Shaping a minibinder against a DUF4031 protein

The binder covers a varied surface on its target, a DUF4031 domain-containing protein from Actinomycetota. A stretch rich in prolines and aromatic rings lies beside a patch of histidines and aliphatic side chains, with arginines and aspartates scattered across the site.

The target sequence is MSVLIDTPVWPGPRGWLFAHLVSDSSYAELHDFARELGVPGRAFDRDHYDIPEHLHARALALGAEHVSGRELVTRLRASGLRRPKFGPAAPAPSGEGSAVP

The starting binder, a helical protein of 83 residues, is DLSEEEFRRLVEEYPEAFREFMRKIEEKKKEFREEAERLKKEGKEEELEKAIAEFNFGMDSLFRLFLNTLAYAAELYPGDSFQ

Predicted structure:
């Protein structure tokens, strides 16, 4: 089971750059990791958390595996956890067969 | 999620930040188009498919990221040093 983080290259406000934090195993693993990192669950966006560059080192120290953005998305898709915004399935986490109760 | 009313207020309150964010999005789009064309010309179909998947993933939530970070940075990302 792995929590993955890529390089903070995606733009956000105030000139900050953001990385993506995902799990290749379960949403429950991802949520537990985010909680330990201090990022609240309301920051969850369908299949990932966005992590500002100043928390990147802490995420690595807590055990996230640093991978390229392409590898992160490749592994997220292979795990079946990718949830495109306009994809063919748009289940709510509570009513869908996801690992999130 | 932010309401349409809340979104409009934030864009009106921080017009320069929103304009800069939109500019950075357009830079990402341009970079992707150039990379995709290069991969097509070089016949790298597997790398092109991965590049498309990566770009689509990054674009899916950019506006939510912008609004949530601008509105709730202290709540969402403890230890925030942008002050």
């Amino acid at each position: 089971m792995s929590v993955l983080i890529d390089t903070p290259v995606w733009p956000g406000p105030r000139g900050w750059l953001f990385a993506h934090l995902v799990s290749d195993s379960s949403y429950a693993e991802l949520h537990d990791f985010a909680r330990e990192l201090g990022v609240p669950g309301r920051a969850f966006d369908r299949d990932h958390y966005d992590i500002p560059e100043h928390l990147h080192a802490r995420a690595l120290a807590l055990g996230a595996e640093h991978v390229s953005g392409r590898e992160l998305v490749t592994r997220l898709r292979a795990s079946g956890l990718r949830r495109p915004k306009f994809g063919p399935a748009a289940p709510a986490p509570s009513g869908e067969g996801s690992a999130v109760p | 999620d932010l309401s349409e009313e809340e979104f409009r207020r934030l864009v009106e309150e921080y017009p320069e930040a929103f304009r800069e964010f939109m500019r950075k999005i357009e830079e990402k789009k341009k970079e992707f188009r150039e990379e995709a064309e290069r991969l097509k010309k070089e016949g790298k179909e597997e790398e092109l498919e991965k590049a498309i998947a990566e770009f689509n993933f990054g674009m899916d939530s950019l506006f939510r990221l912008f609004l949530n970070t601008l509105a709730y940075a202290a709540e969402l990302y403890p230890g925030d040093s942008f002050q």

All structures and binding outcomes here are computational predictions, and none has been measured. Each variant is compared with the template, the best design up to that point. Substitutions are always in the binder, and target residues are labelled as such.

Asparagine in place of Leu65, in the third helix, ranks better and becomes the template. Both side chains rest against target Phe18 and Asp50, so a small polar amide may be a more suitable neighbour for that carboxylate than leucine is. Binder Leu62 also gains contact with target Pro11, while binder Ser61 loses a hydrogen bond to target Asp45.

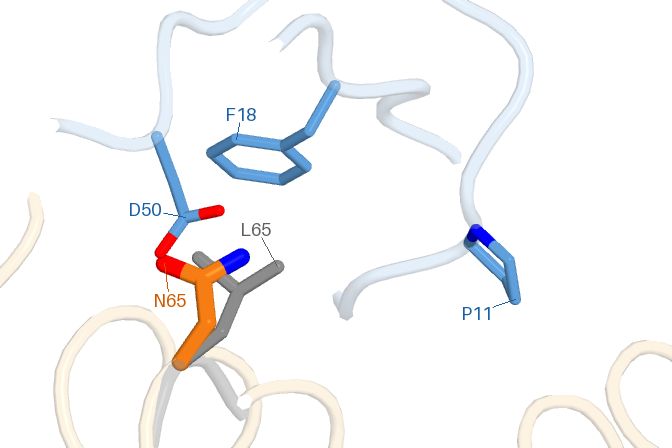
Asparagine (orange) in place of Leu65 (gray), with target Pro11, Phe18 and Asp50 in blue. Each close-up shows one of several predicted models, with close polar atoms joined by dashes; the text follows the consensus of the predictions, so the two can differ.

Tryptophan in place of Pro78, in the loop after the third helix, ranks far worse and is dropped. Proline touches target Gly38, whereas the indole spreads over target Trp16, Val39, Asp50, Pro52 and Leu55. Binder Tyr77 already uses much of that surface, and binder Arg64 and Thr69 lose contacts, suggesting that the added bulk disturbs the fit.

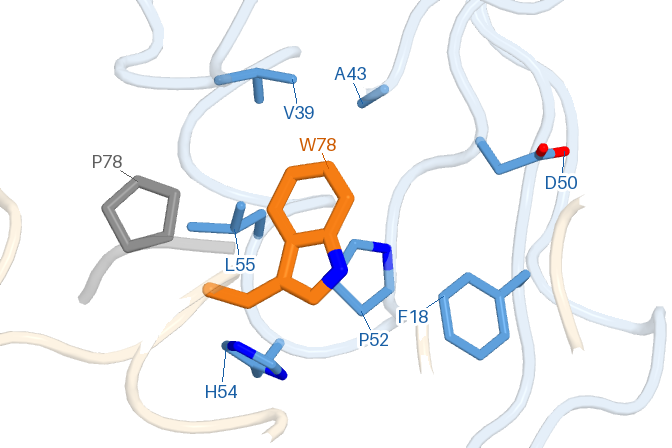
Tryptophan in place of Pro78, near target Val39, Asp50, Pro52 and Leu55.

With aspartate in place of Ala17, in the second helix, the design ranks better, and the substitution is kept. Alanine has no steady partner, but aspartate lies against target Arg14 and forms a salt bridge with it. Engaging this loop plausibly helps, as may a new hydrogen bond from binder Asn68 to the backbone of target Arg42.

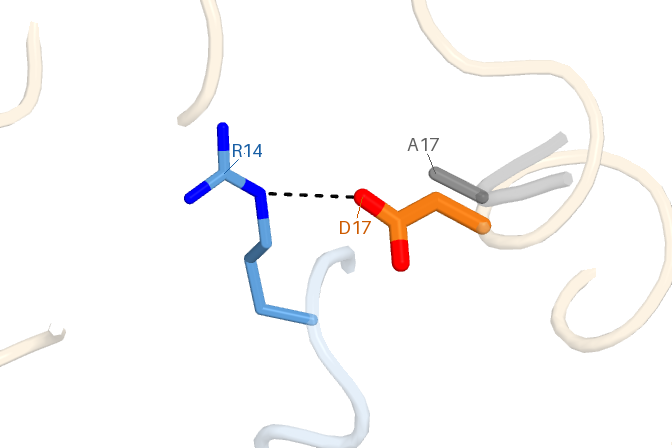
Aspartate in place of Ala17, beside target Arg14.

Glutamate in place of Asp17, together with leucine in place of Lys44, ranks about the same, so the template stays. The longer acid keeps the salt bridge to target Arg14 and adds a hydrogen bond to its backbone. Loop position 44 has no lasting contact with the target either way.

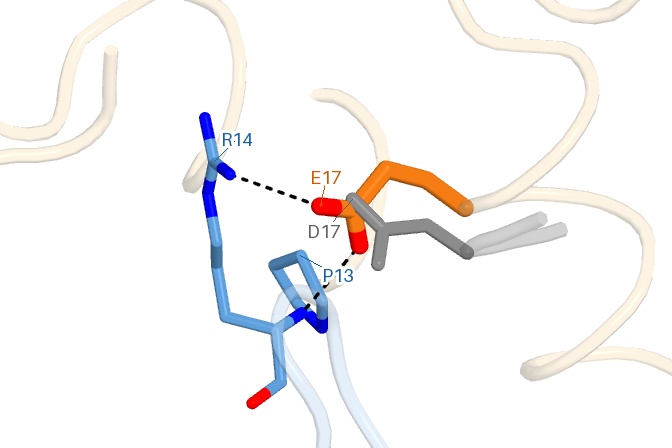
Glutamate in place of Asp17, with target Pro13 and Arg14.

Valine in place of Leu76, in the third helix, leaves the ranking essentially unchanged and is not kept. Leucine reaches target Pro40, Arg42 and Ala43, and the shorter valine only the proline, so the extra reach seems dispensable.

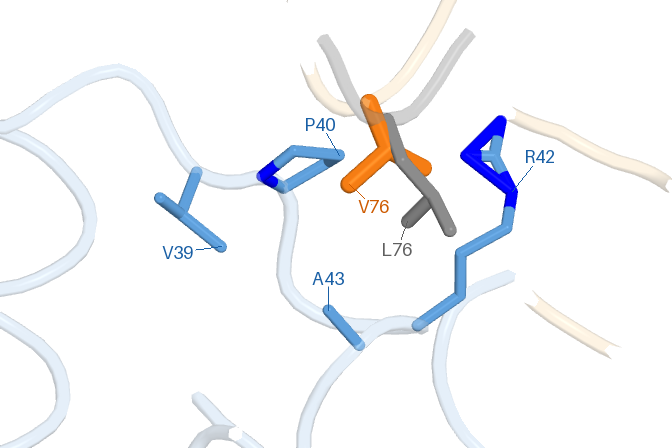
Valine in place of binder Leu76, near target Pro40, Arg42 and Ala43.

Aspartate in place of Asn68, on the same helix, ranks level with the template, which stands. Aspartate lacks the amide's hydrogen donor, and the bond to the backbone of target Arg42 disappears at no apparent cost.

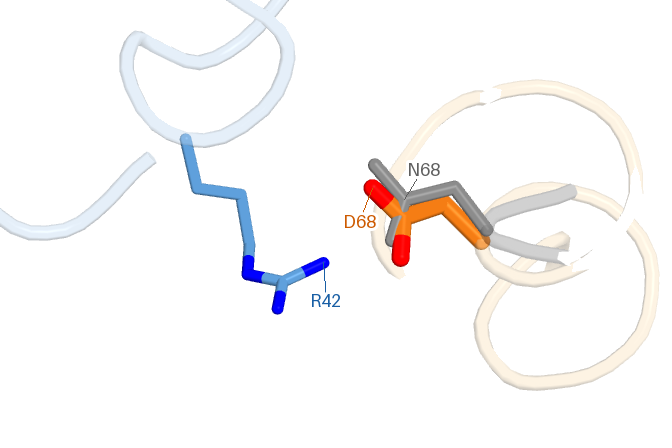
Aspartate in place of Asn68, with target Arg42.

A variant with tryptophan in place of Lys28 and arginine in place of Leu62 ranks far worse and is set aside. In the template, Lys28 on the second helix hydrogen bonds to the backbone of target Val9 and leans on target Trp10, while Leu62 on the third covers target Trp10 and Pro11. The variant cannot be placed reliably, so its contacts are unknown. Added bulk or a buried charge could spoil this nonpolar patch, but neither substitution is tested alone.

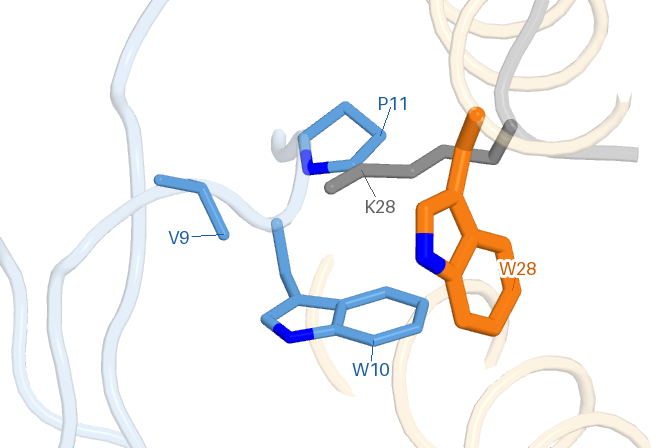
Tryptophan in place of Lys28, laid onto the template's pose beside target Val9, Trp10 and Pro11.

Lysine in place of Phe7 plus alanine in place of Asp80 ranks better, and both carry forward. Position 7, in the first helix, makes no steady target contact before or after. In the tail loop, alanine gives up aspartate's hydrogen bond to target His54 but still touches that ring and adds target Trp16. A methyl group may suit these aromatic neighbours, though the gain belongs to the pair.

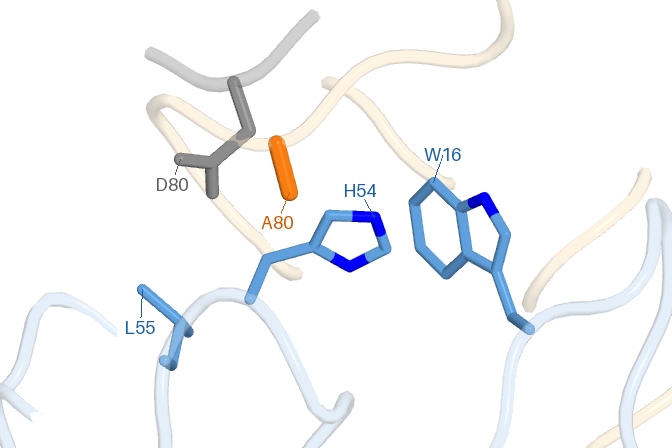
Alanine in place of Asp80, near target Trp16 and His54.

Phenylalanine in place of Glu54, in the third helix, ranks about the same and is not adopted. It trades a salt bridge and a hydrogen bond with target Arg70 for new packing against target Trp10 and Val73. The nonpolar gains may roughly offset the polar losses.

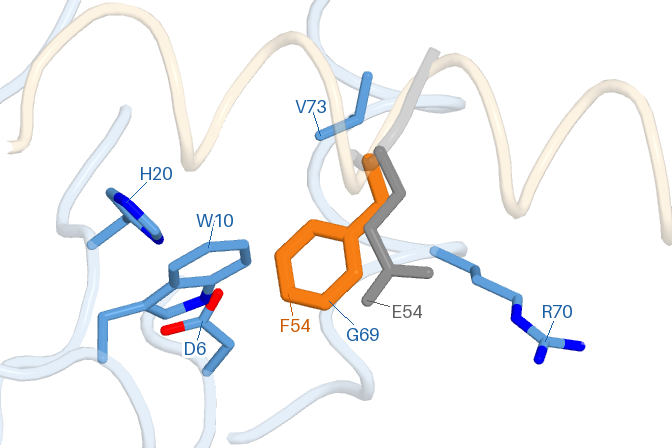
Phenylalanine in place of Glu54, among target Trp10, Gly69, Arg70 and Val73.

The ranking hardly moves with valine in place of Asp17, and aspartate stays. Valine cannot form the salt bridge, yet it nestles against target Pro13 and Arg14. Since aspartate, glutamate and valine fare alike, reaching this loop may matter more than carrying a charge.

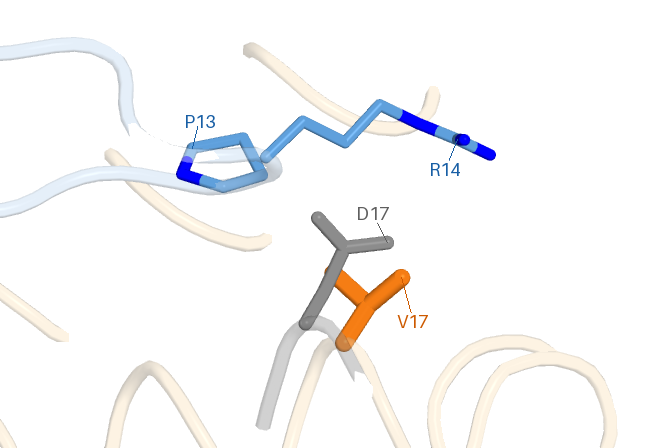
Valine in place of Asp17, beside target Pro13 and Arg14.

Asparagine in place of Tyr14, combined with glycine in place of Ser61, ranks better and gives a new template. At loop position 14, a hydrogen bond to target Arg14 replaces the ring's packing. In the third helix, serine's hydrogen bonds to target His48 and Asp50 vanish, and glycine only grazes target Asp45. The new bond may help, or glycine may let the helix settle more comfortably, but the two effects cannot be separated.

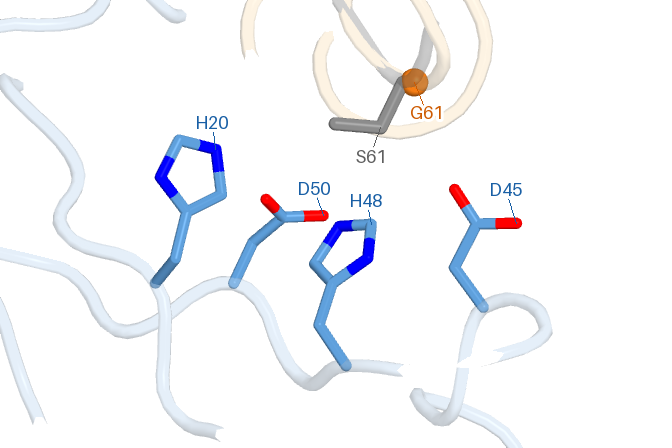
Glycine in place of Ser61, near target Asp45, His48 and Asp50.

Histidine in place of Asn65 ranks worse, so asparagine remains. The ring still meets target Phe18 and Asp50, and even hydrogen bonds to the latter. However, binder Arg64 loses its bond to the backbone of target Phe44 and its packing with target Asp45, and binder Thr69 parts from target Phe18. The larger side chain seems to gain one bond at its neighbours' expense.

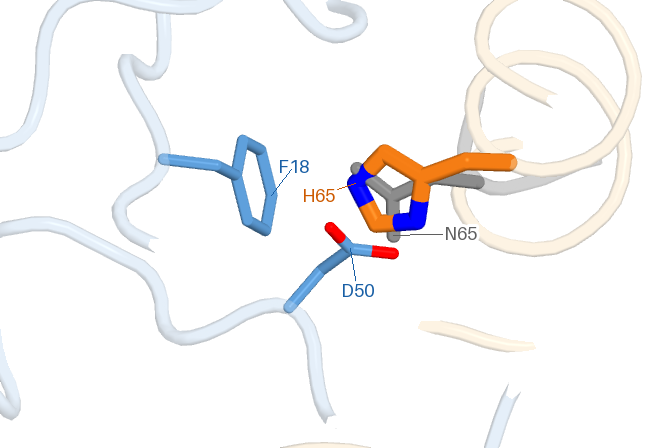
Histidine in place of Asn65, with target Phe18 and Asp50.

Methionine in place of Phe57, in the third helix, ranks on a par with the template and is not retained. Both side chains contact target His20, His48, Leu72, Val73, Leu76 and Arg82. This pocket appears to accept a large hydrophobic group with or without a ring.

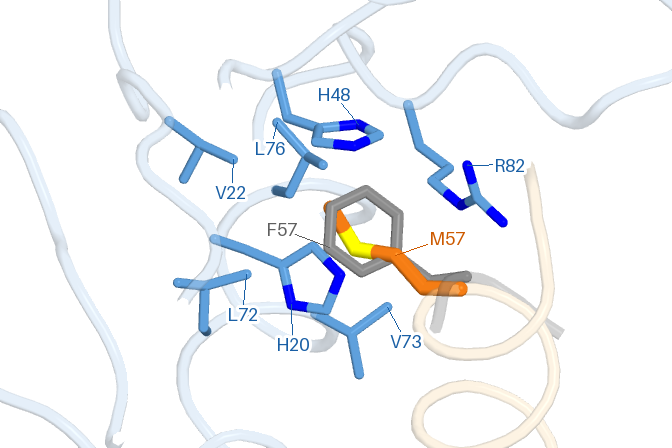
Methionine in place of Phe57, among target His20, His48, Leu72, Val73, Leu76 and Arg82.

With tryptophan in place of Asn65 and valine in place of Tyr77, the design ranks worse, and neither is kept. Tryptophan has the same partners as asparagine. At loop position 77, valine picks up target Trp16 and His54 but loses target Val39, Leu55 and the hydrogen bond to the backbone of target Asp50. Crowding at 65 would fit the histidine result, although losing the tyrosine could matter as much.

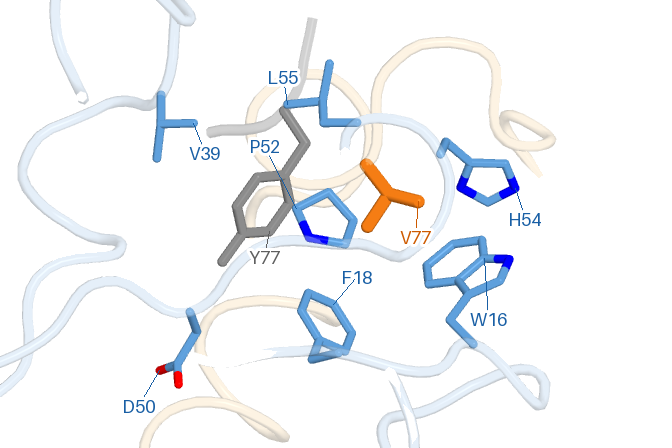
Valine in place of Tyr77, near target Trp16, Phe18, Val39, Asp50 and Pro52.

Aspartate in place of Glu35, in the second helix, makes no real difference to the ranking, and the template holds. Either acid forms a salt bridge with target Arg70, whose flexible side chain can probably absorb the change in length.

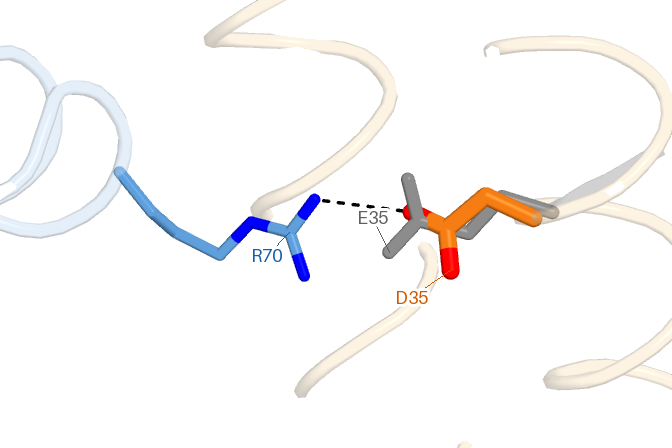
Aspartate in place of Glu35, beside target Arg70.

Aspartate in place of Gly58, along with leucine in place of Ala80, ranks about the same and is passed over. In the third helix, glycine only brushes target Trp10 and His20, while aspartate sits against the tryptophan. Leucine keeps alanine's partners, target Trp16 and His54. Contacts elsewhere are both gained and lost, and may cancel.

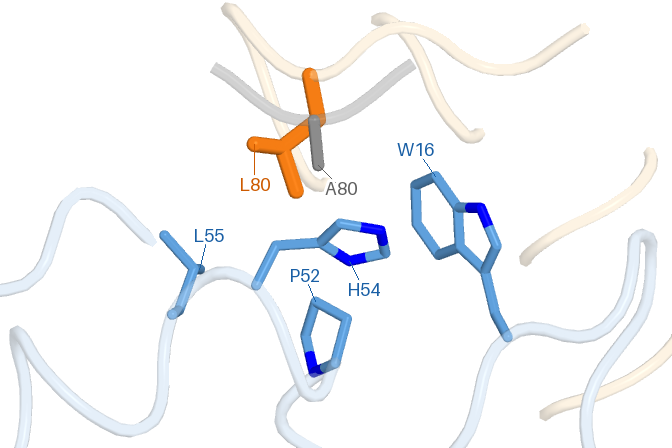
Leucine in place of Ala80, near target Trp16 and His54.

Leucine in place of Glu45 with glutamine in place of Gly58 ranks alongside the template without replacing it. Position 45, early in the third helix, has no steady target partner in either form. Glutamine reaches target Trp10 as aspartate does, suggesting room for a side chain here but little reward.

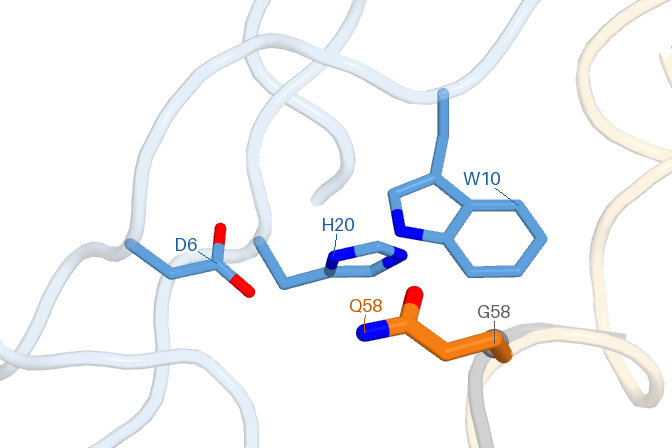
Glutamine in place of Gly58, with target Asp6, Trp10 and His20.

Glutamine in place of Tyr72, in the third helix, ranks much the same, and tyrosine stays. A glancing contact with target Arg42 becomes a hydrogen bond. The contacts alone do not explain why this brings no gain.

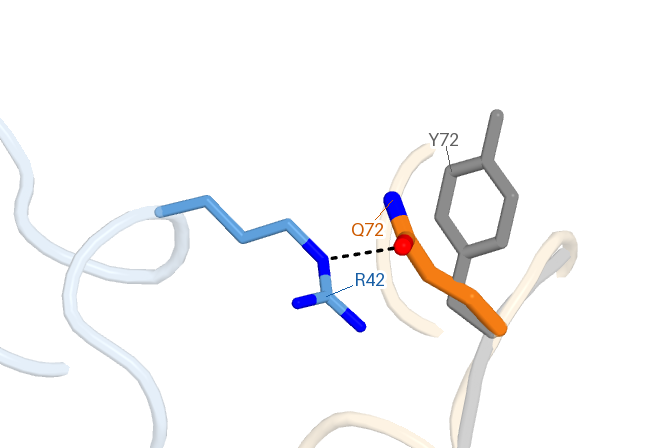
Glutamine in place of Tyr72, beside target Arg42.

The best design overall carries Lys7, Asn14, Asp17, Gly61, Asn65 and Ala80. It ranks far better than the start, and its interface is predicted with confidence.

Its sequence is DLSEEEKRRLVEENPEDFREFMRKIEEKKKEFREEAERLKKEGKEEELEKAIAEFNFGMDGLFRNFLNTLAYAAELYPGASFQ

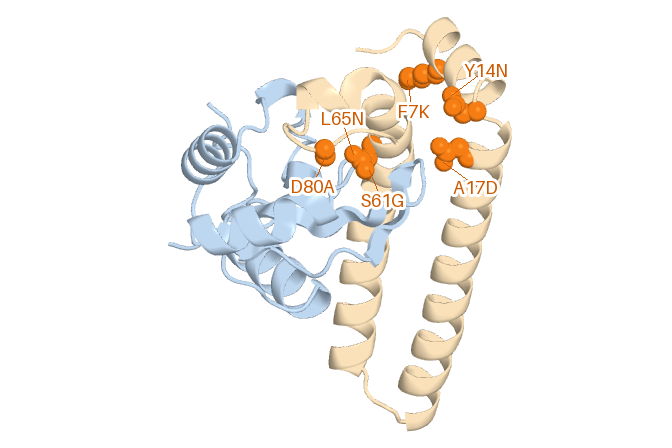
The final complex, with the target pale blue, the binder pale orange and side chains that differ from the start as orange spheres.

The predictions favor a binder whose third helix carries most of the interface. It offers a large hydrophobic residue at 57, phenylalanine or methionine, to the histidine-lined pocket. Binder Phe21, Lys28, Leu62 and Phe66 cover the target from Val9 to Pro13, and binder Tyr77 combines packing with a hydrogen bond to the target backbone. Acids at binder positions 35, 49, 54, 60 and 75 pair with target arginines, although phenylalanine serves about as well at 54.

The rankings also favor a compact polar residue at 65, and a side chain at 17, acidic or not, that reaches target Arg14. Binder Asn14 with Gly61, and Lys7 with Ala80, are supported only as pairs. The changes to avoid are bulky rings at 65 or 78, and tryptophan at 28 combined with arginine at 62. Tyr77 is safest left alone, though its loss is never isolated. On this surface, an extra contact is not predicted to help when it costs neighbouring residues their fit.